Shaping a minibinder against a DUF1203 protein

A loop phenylalanine, flanked by a valine and a glycine, is the landmark of this site on a DUF1203 domain-containing protein from Actinomycetes. Beside it lie strands bearing more hydrophobic side chains, bordered by polar loops. The structures and binding effects described here are all computed, not measured.

Target sequence: MTHTDTQDFALRFEPLPASLAAHATRTFVDEDGGLPLRCCLRDSRPGERVALAGVTPDGPQGAYRETGPVFLHAAGCSGPAHQGYPEDFRRRTQVFRAYNHAGVIVGGAVAPPGSGQEEVAGRLLADTDVAFLQTRNVVFGCYMLTIRREPQETPTA

Starting binder, a helical protein of 67 residues: MTEEEKKEFRRRFEERLEKYGFPFSIEDLRKIKSLSEAKRFLKEKLGEEKIPEYYGIIAFWLLLLSQ

Computed backbone of the complex, before any changes:
């Protein structure tokens, strides 16, 4: 659990919907594995069918909204197996972009490979002007995942 | 993408790769014909611990742009 100055909150690590693979530009069998799958927040395993898709992650409209390439399961994704920061993704340098409720980037940080990702996310989300984070790879900025404060009550289905 | 758009995107991608200081060249990439070769190249050039950092973008190049 990550703490703020005056409040406790947990982090929610959000995958992309696997249904976005319906818009794939390419699908293929990934014989070697190791591609970052955003629908289940893990790297692909040898033999899985993978989709390369152009995706605009959900968020407010505006100048900071971006479309870019992601890998997803092409079919049959069970979603994330774990609720924490994706272990497979810890080995990548990540830019954490902090967005306010209007979708404007209001802050950010870079987390190196390692174990500090939750601390960075908690620190950024402790600012109540920040509504959500996106993590992105350095240089080309490809989207990896969205991080939010865990809601105080269970969301209605 | 149309074939013309793919060609232009490939050219720009290759140009940017050299411009932004990635630890490999476009000539290196042009020798890679498969995802397996990409992983092997990264392991040999940079070490296994660097594969996650760069593999996705090389895979993107191979699958979308290099056809």
């Amino acid at each position: 659990m990550t703490h703020t100055d005056t409040q406790d909150f947990a982090l929610r690590f959000e995958p992309l919907p696997a249904s976005l693979a319906a818009h794939a530009t390419r699908t293929f069998v990934d014989e070697d594995g190791g591609l970052p799958l955003r629908c289940c927040l893990r790297d692909s395993r040898p033999g899985e069918r993978v989709a390369l898709a152009g995706v605009t992650p959900d968020g407010p409209q505006g100048a900071y909204r971006e479309t870019g390439p992601v890998f997803l399961h092409a079919a049959g994704c069970s979603g994330p197996a774990h609720q924490g920061y994706p272990e497979d993704f810890r080995r990548r340098t990540q830019v954490f972009r902090a967005y306010n409720h209007a979708g404007v980037i209001v802050g950010g940080a870079v987390a190196p490979p390692g174990s500090g990702q939750e601390e960075v996310a908690g620190r950024l989300l402790a600012d109540t002007d920040v509504a959500f984070l996106q993590t992105r790879n350095v240089v080309f900025g490809c989207y990896m995942l969205t991080i939010r404060r865990e809601p105080q009550e269970t969301p209605t289905a | 993408m149309t074939e013309e758009e793919k060609k232009e995107f490939r050219r720009r991608f290759e140009e940017r790769l050299e411009k932004y200081g990635f630890p490999f060249s476009i000539e290196d990439l042009r020798k890679i014909k498969s995802l397996s070769e990409a992983k092997r190249f990264l392991k040999e050039k940079l070490g296994e611990e660097k594969i996650p950092e760069y593999y996705g973008i090389i895979a993107f190049w191979l699958l979308l742009l290099s056809q």

Each variant is made from the template, meaning the best design so far, and compared with it. Replacements are always in the binder.

Q: A59, in the binder's fourth helix, rests against target F71. What does A59->Y do?

A: The calculation disfavors it and finds no reliable bound arrangement. Tyrosine probably needs more room than F71 leaves.

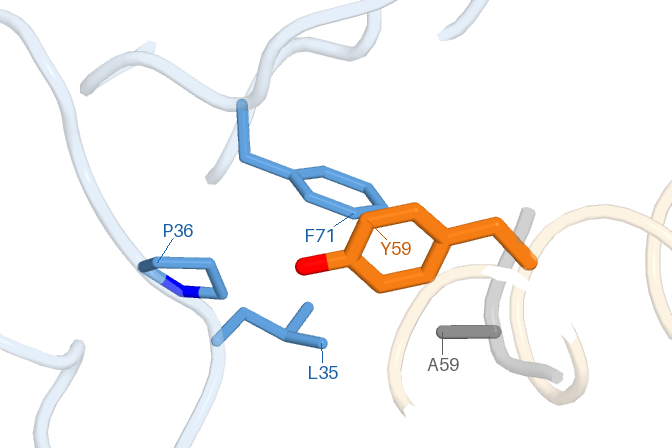
A59->Y laid onto the template's pose near target L35, P36 and F71, with the old side chain gray, the new one orange and target residues blue. Each close-up shows one of several predicted models, with close polar atoms joined by dashes; the text goes by what most predictions agree on, which may be fewer bonds.

Q: I57, on the same helix, packs against target F140. How does I57->D fare?

A: It brings a large predicted gain and becomes the template. Aspartate still touches F140, and binder M1 now meets target G54. These contacts hardly explain the gain, though nearby target N137 may make this spot suit a polar group.

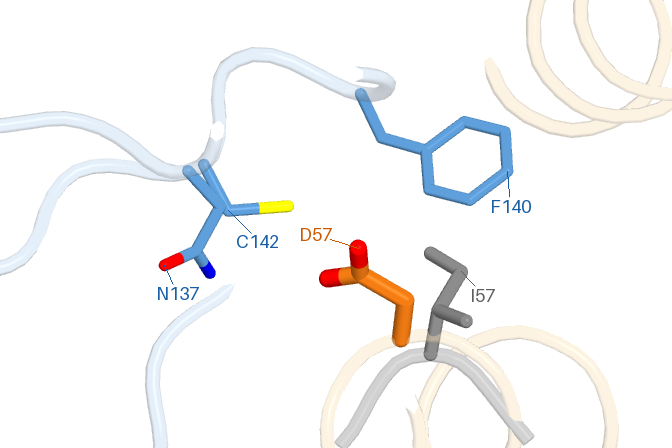
I57->D with target N137, F140 and C142.

Q: L63 lies against target R26, F28 and F71, and its backbone hydrogen-bonds to R26. What follows from L63->W?

A: A large loss is predicted, with no dependable placement of the binder. The rigid double ring is probably too bulky for the space leucine fills.

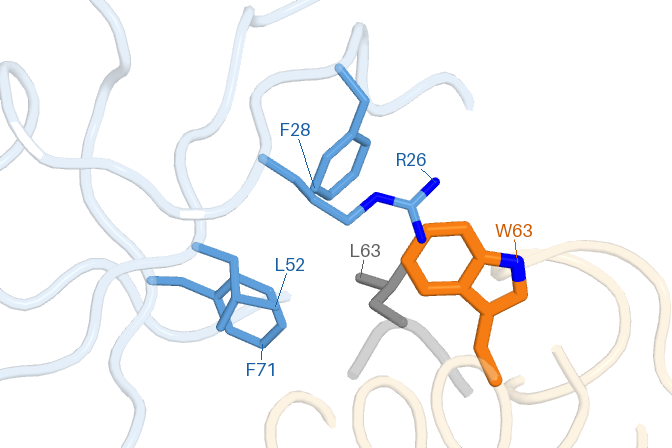
L63->W laid onto the template's pose, with target R26, F28, L52 and F71.

Q: D57 touches target F140. What is the effect of D57->L?

A: It is expected to hurt. Leucine keeps the F140 contact, but binder M1 leaves target G54. Both isoleucine and leucine trail aspartate, suggesting a preference for a short polar side chain despite the aromatic neighbor.

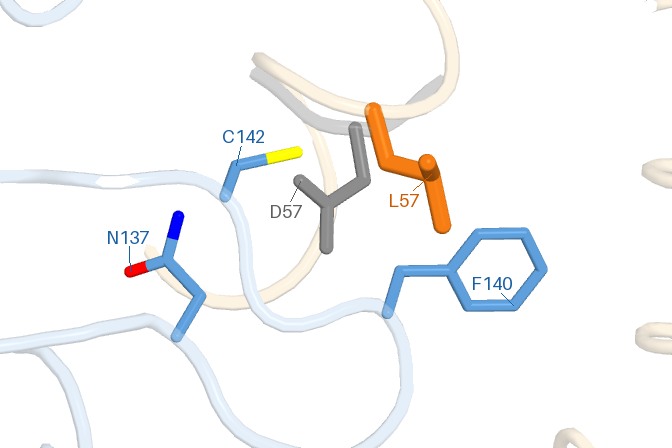
D57->L with target N137, F140 and C142.

Q: Y55, in the fourth helix, covers target G34 and L35. How does Y55->Q compare?

A: This variant is much less likely to bind, by the model, and has no convincing pose. A flat ring can lie close over a glycine, a fit that flexible glutamine probably cannot reproduce.

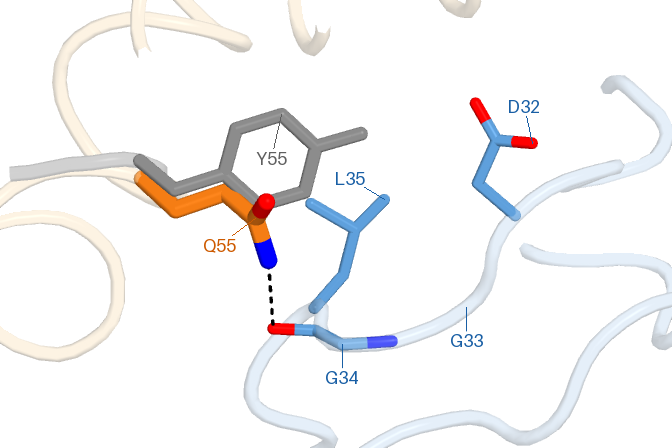
Y55->Q with target D32, G33, G34 and L35.

Q: L64, near the binder's end, contacts target L52. What about L64->I?

A: It is predicted to be neutral, so the template stays. Isoleucine keeps L52 and adds target T25 and R26, while binder F22 loses target F140. Either hydrophobic shape seems acceptable.

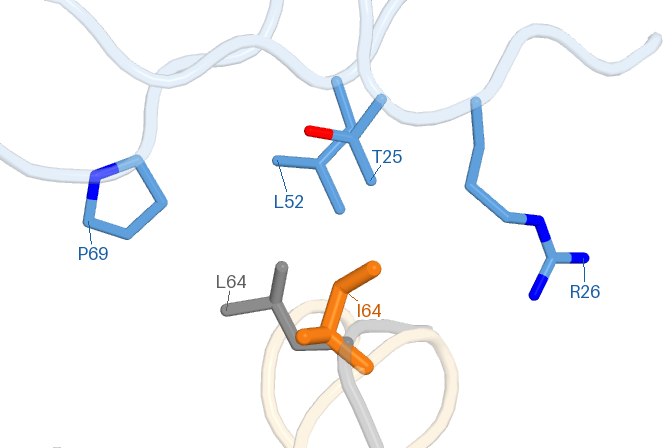
L64->I with target T25, R26, L52 and P69.

Q: R16, in the first helix, hydrogen-bonds to the backbone of target V139 and F140 and packs on F140. Loop residue F22 leans on both. What happens with R16->I + F22->Y?

A: The pair is strongly disfavored by the calculation, and no trustworthy pose emerges. Isoleucine cannot make arginine's side-chain hydrogen bonds, and tyrosine brings a hydroxyl to a hydrophobic contact. Either could be responsible.

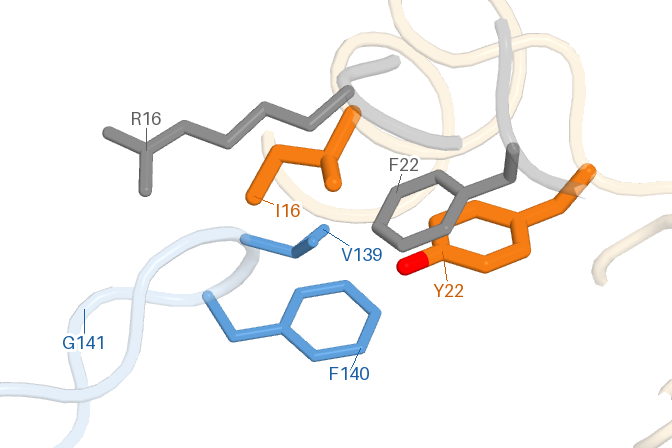
R16->I + F22->Y with target V139, F140 and G141.

Q: L17 only grazes target F140, and S66 has no consistent target partner. What does L17->V + S66->N do?

A: The combination is predicted to be beneficial, and both replacements enter the template. Neither new residue holds a steady target contact, but binder D57 gains a hydrogen bond to target N137. The effect may be indirect and cannot be assigned to either replacement alone.

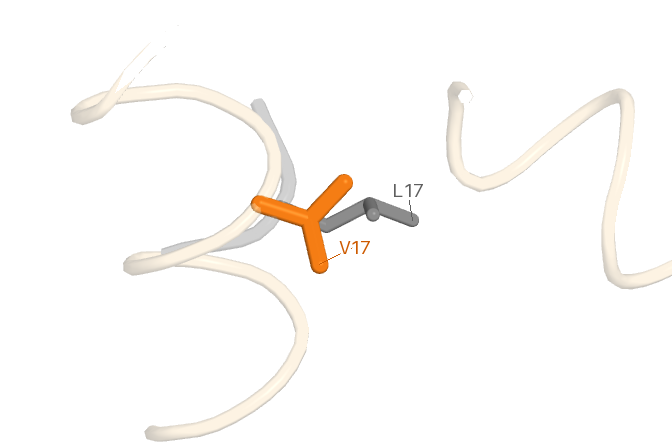
L17->V, with no target residue close enough to be drawn.

Q: K6, in the first helix, brushes target T25. How does K6->I fare?

A: Predicted binding is essentially unchanged, and the template stands. Isoleucine also just skims T25. Binder F9 loses target C142 and the bond from binder D57 to target N137 disappears, so neither seems decisive alone.

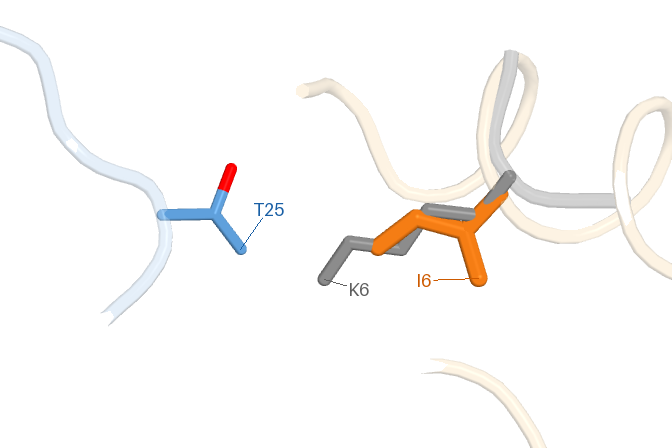
K6->I with target T25.

Q: E53, in the fourth helix, packs on target T93 and hydrogen-bonds to its backbone and side chain. What comes of E53->N?

A: The result is a predicted loss. The shorter asparagine keeps only the bond to the T93 backbone. Binder F9 and D57 also lose their links to target C142 and N137, but those vanished harmlessly in the previous variant. The contacts leave the cause uncertain.

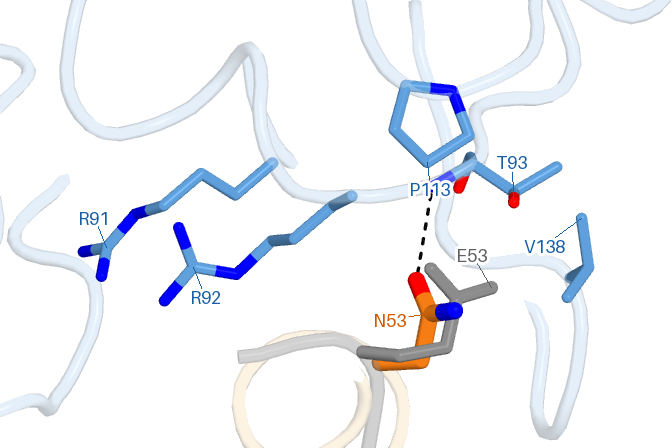
E53->N with target R91, R92, T93 and V138.

Q: I58, in the fourth helix, makes no regular contact with the target. What is the effect of I58->K?

A: It is expected to hurt badly, and the binder finds no settled position. Isoleucine may support the binder's own core, where a charge would be costly.

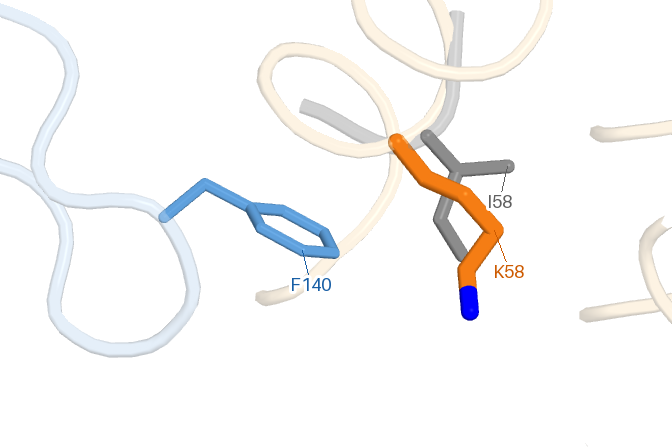
I58->K with target F140.

Q: P52 packs against target R91 and R92, with a backbone hydrogen bond to R92. How does P52->F compare?

A: It is predicted to be strongly deleterious. Phenylalanine keeps those contacts and adds target G34, while binder R16 stops packing on target F140. Proline's compact, rigid ring may help position the fourth helix in a way the added contact cannot replace.

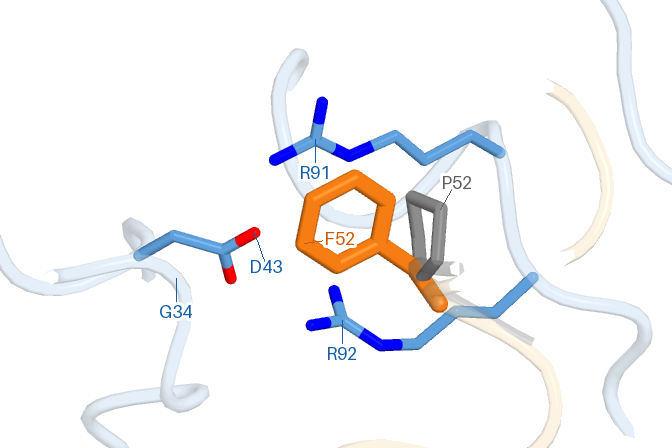
P52->F with target G34, D43, R91 and R92.

Q: R12, in the first helix, makes only glancing contact with target F140. What does R12->L do?

A: Binding becomes less likely, by the model. Leucine has no lasting target contact, binder M1 loses target G54, and binder F9 loses target P69 and C142. The first helix may sit differently as a result of the replacement.

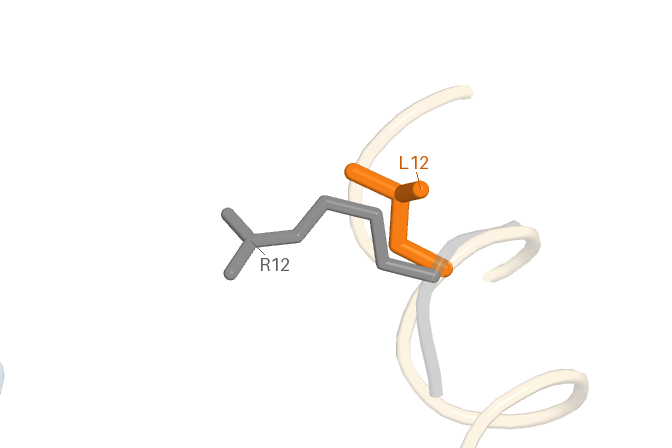
R12->L with the old binder laid onto the new pose and no target residue close enough to be drawn.

Q: F60, in the fourth helix, packs on target L52, P69, V70, F71 and C142. What follows from F60->A?

A: A large gain is predicted, and this variant becomes the template. Alanine touches only P69 and F71. The ring may have been holding the helix away from the target's strands, so its many contacts need not have meant a good fit.

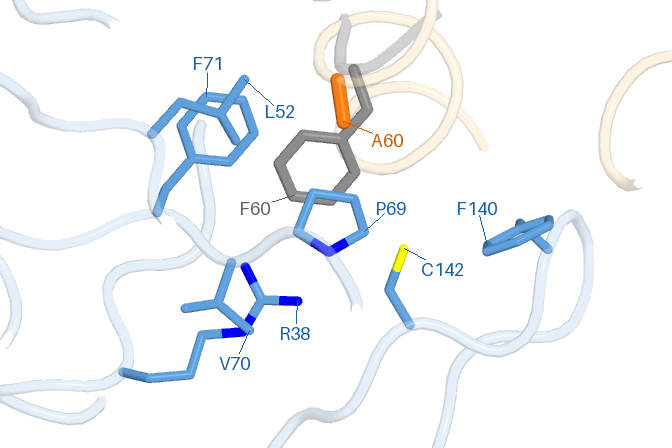
F60->A with target L52, P69, V70, F71 and C142.

Q: E53 now packs on target T93 and V138 and still hydrogen-bonds to T93. What about E53->A?

A: The calculation shows no clear preference, and glutamate stays. Alanine gives up the hydrogen bonds and merely grazes target R92. Those bonds appear dispensable in this template. Asparagine's earlier loss might instead reflect its weaker tendency to form helices.

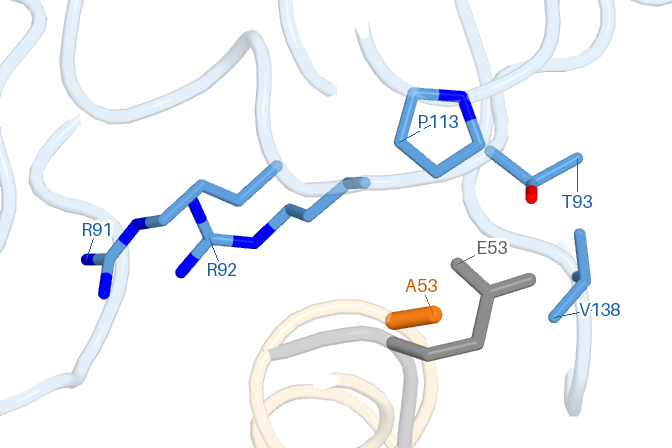
E53->A with target R91, R92, T93 and V138.

Q: K6 brushes target T25, E53 engages target T93 and V138, and K19 and W61 have no steady target partner. How does K6->I + K19->E + E53->Q + W61->F fare?

A: The set is expected to help and is carried forward whole. Glutamine preserves glutamate's contacts and adds packing on target R92, while binder I58 now reaches target F140. I6 still only skims T25, and E19 and F61 make no regular target contact. No replacement can claim the gain alone, and K6->I was neutral by itself earlier.

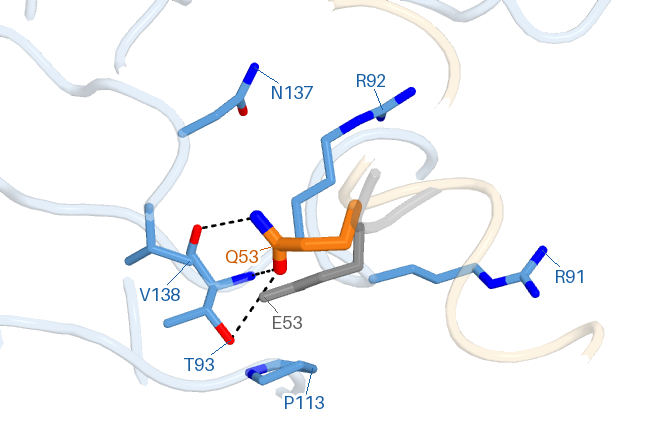
E53->Q with target R91, R92, T93 and V138.

Q: S36, in the third helix, hydrogen-bonds to target D32 through both backbone and side chain. What does S36->R do?

A: It is predicted to be neutral, leaving the template as it is. Arginine forms salt bridges with target E31 and D32 instead. Such charge pairs compete with water and may be worth no more than serine's bonds.

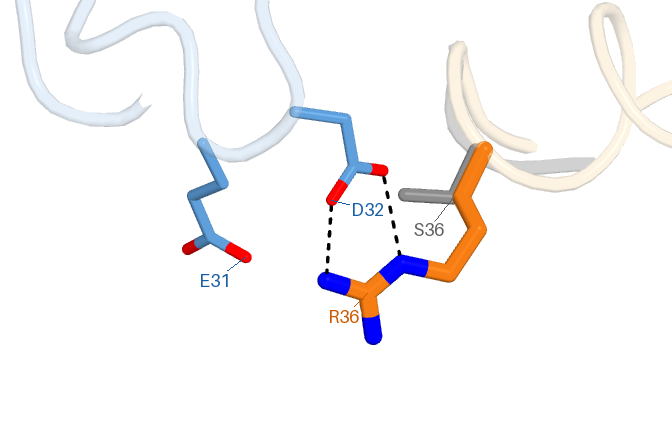
S36->R with target E31 and D32.

Q: F9 packs on target P69 and C142, E48 has no steady partner, and A59 meets target F71. L63 touches target F28, L52 and F71 and bonds to R26. What comes of F9->E + E48->Q + A59->P + L63->F?

A: Together they are predicted to be deleterious. E9 just reaches target T67, Q48 and P59 lack steady contacts, and F63 keeps only F28. Binder L35 and K39 gain packing around target D30, D32 and L35, but binder M1 loses target T25, G68 and P69. Lost hydrophobic packing and a proline within a helix are both plausible causes.

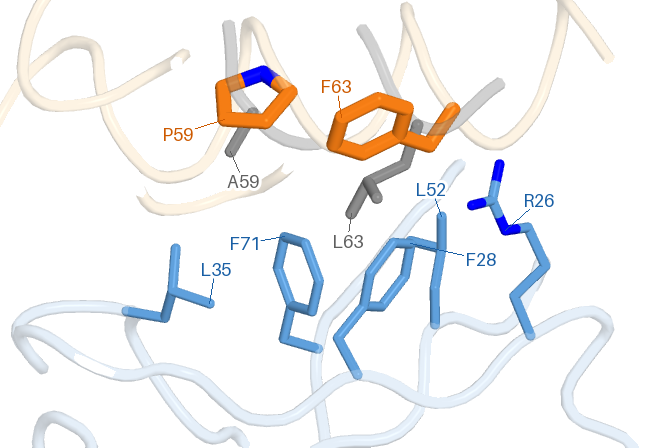
L63->F and A59->P with target R26, F28, L35, L52 and F71.

Q: K39 hydrogen-bonds to the backbone of target D32 and G33, and Q53 engages target R92, T93 and V138. A59 and A60 meet target F71, with A60 also on P69. How does K39->Q + Q53->T + A59->L + A60->W compare?

A: The calculation strongly disfavors it. Q39 loses its bonds, and T53 keeps only the one to the T93 backbone. L59 adds target L35, W60 trades F71 for target L52, and binder M1 again loses target T25, G68 and P69. Crowding at 59 and 60 would fit the earlier variants, though no cause is isolated.

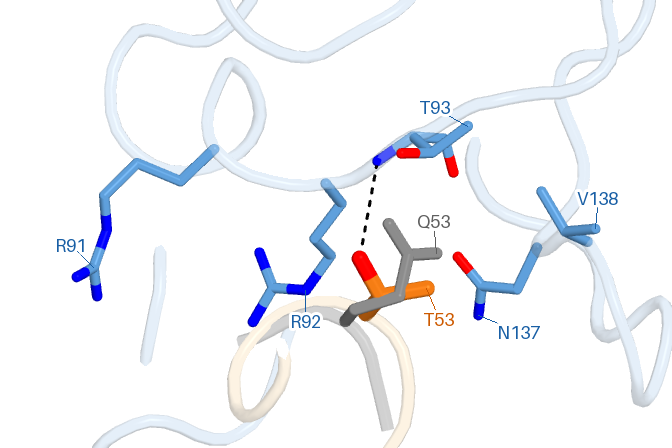
Q53->T with target R91, R92, T93 and V138.

The best design overall carries K6->I + L17->V + K19->E + E53->Q + I57->D + F60->A + W61->F + S66->N. It shows a large predicted gain over the start, and its modelled interface is confident.

Final binder sequence: MTEEEIKEFRRRFEERVEEYGFPFSIEDLRKIKSLSEAKRFLKEKLGEEKIPQYYGDIAAFLLLLNQ

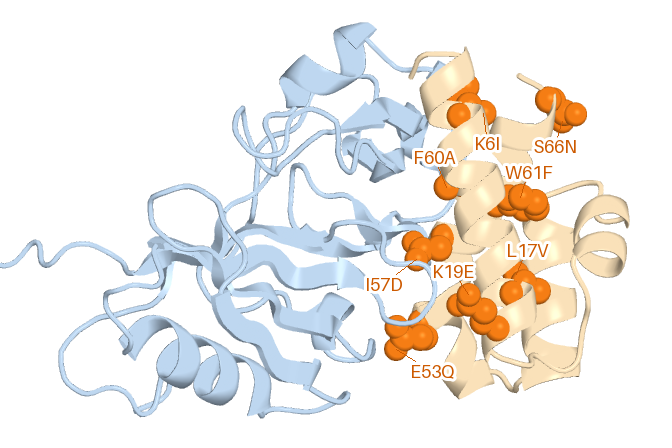
The final complex, with the target pale blue, the binder pale orange and side chains that differ from the start as orange spheres.

The predictions favor a binder whose fourth helix fits closely against the target's strands. That means alanine at 59 and 60 facing target F71 and P69, leucine at 63 against target F28, L52 and F71, and leucine or isoleucine at 64. They also favor tyrosine at 55 over target G34 and L35, and proline at 52 beside target R91 and R92.

Around target V139 and F140, the favored design combines hydrophobic packing from binder F13, V17, Y20, F22, Y54 and I58 with polar groups: R16 bonding to the target backbone and D57 bonding to target N137. Binder R12 is worth keeping despite its slight contact. The polar edges appear more forgiving, with serine or arginine at 36 and glutamate, glutamine or alanine at 53.

The calculations argue against large rings at binder positions 52, 59, 60 and 63, leucine or isoleucine at 57, asparagine at 53, glutamine at 55, lysine at 58, and replacing R16 and F22 together with isoleucine and tyrosine. On this target, predicted binding appears to depend more on fit than on the number of contacts.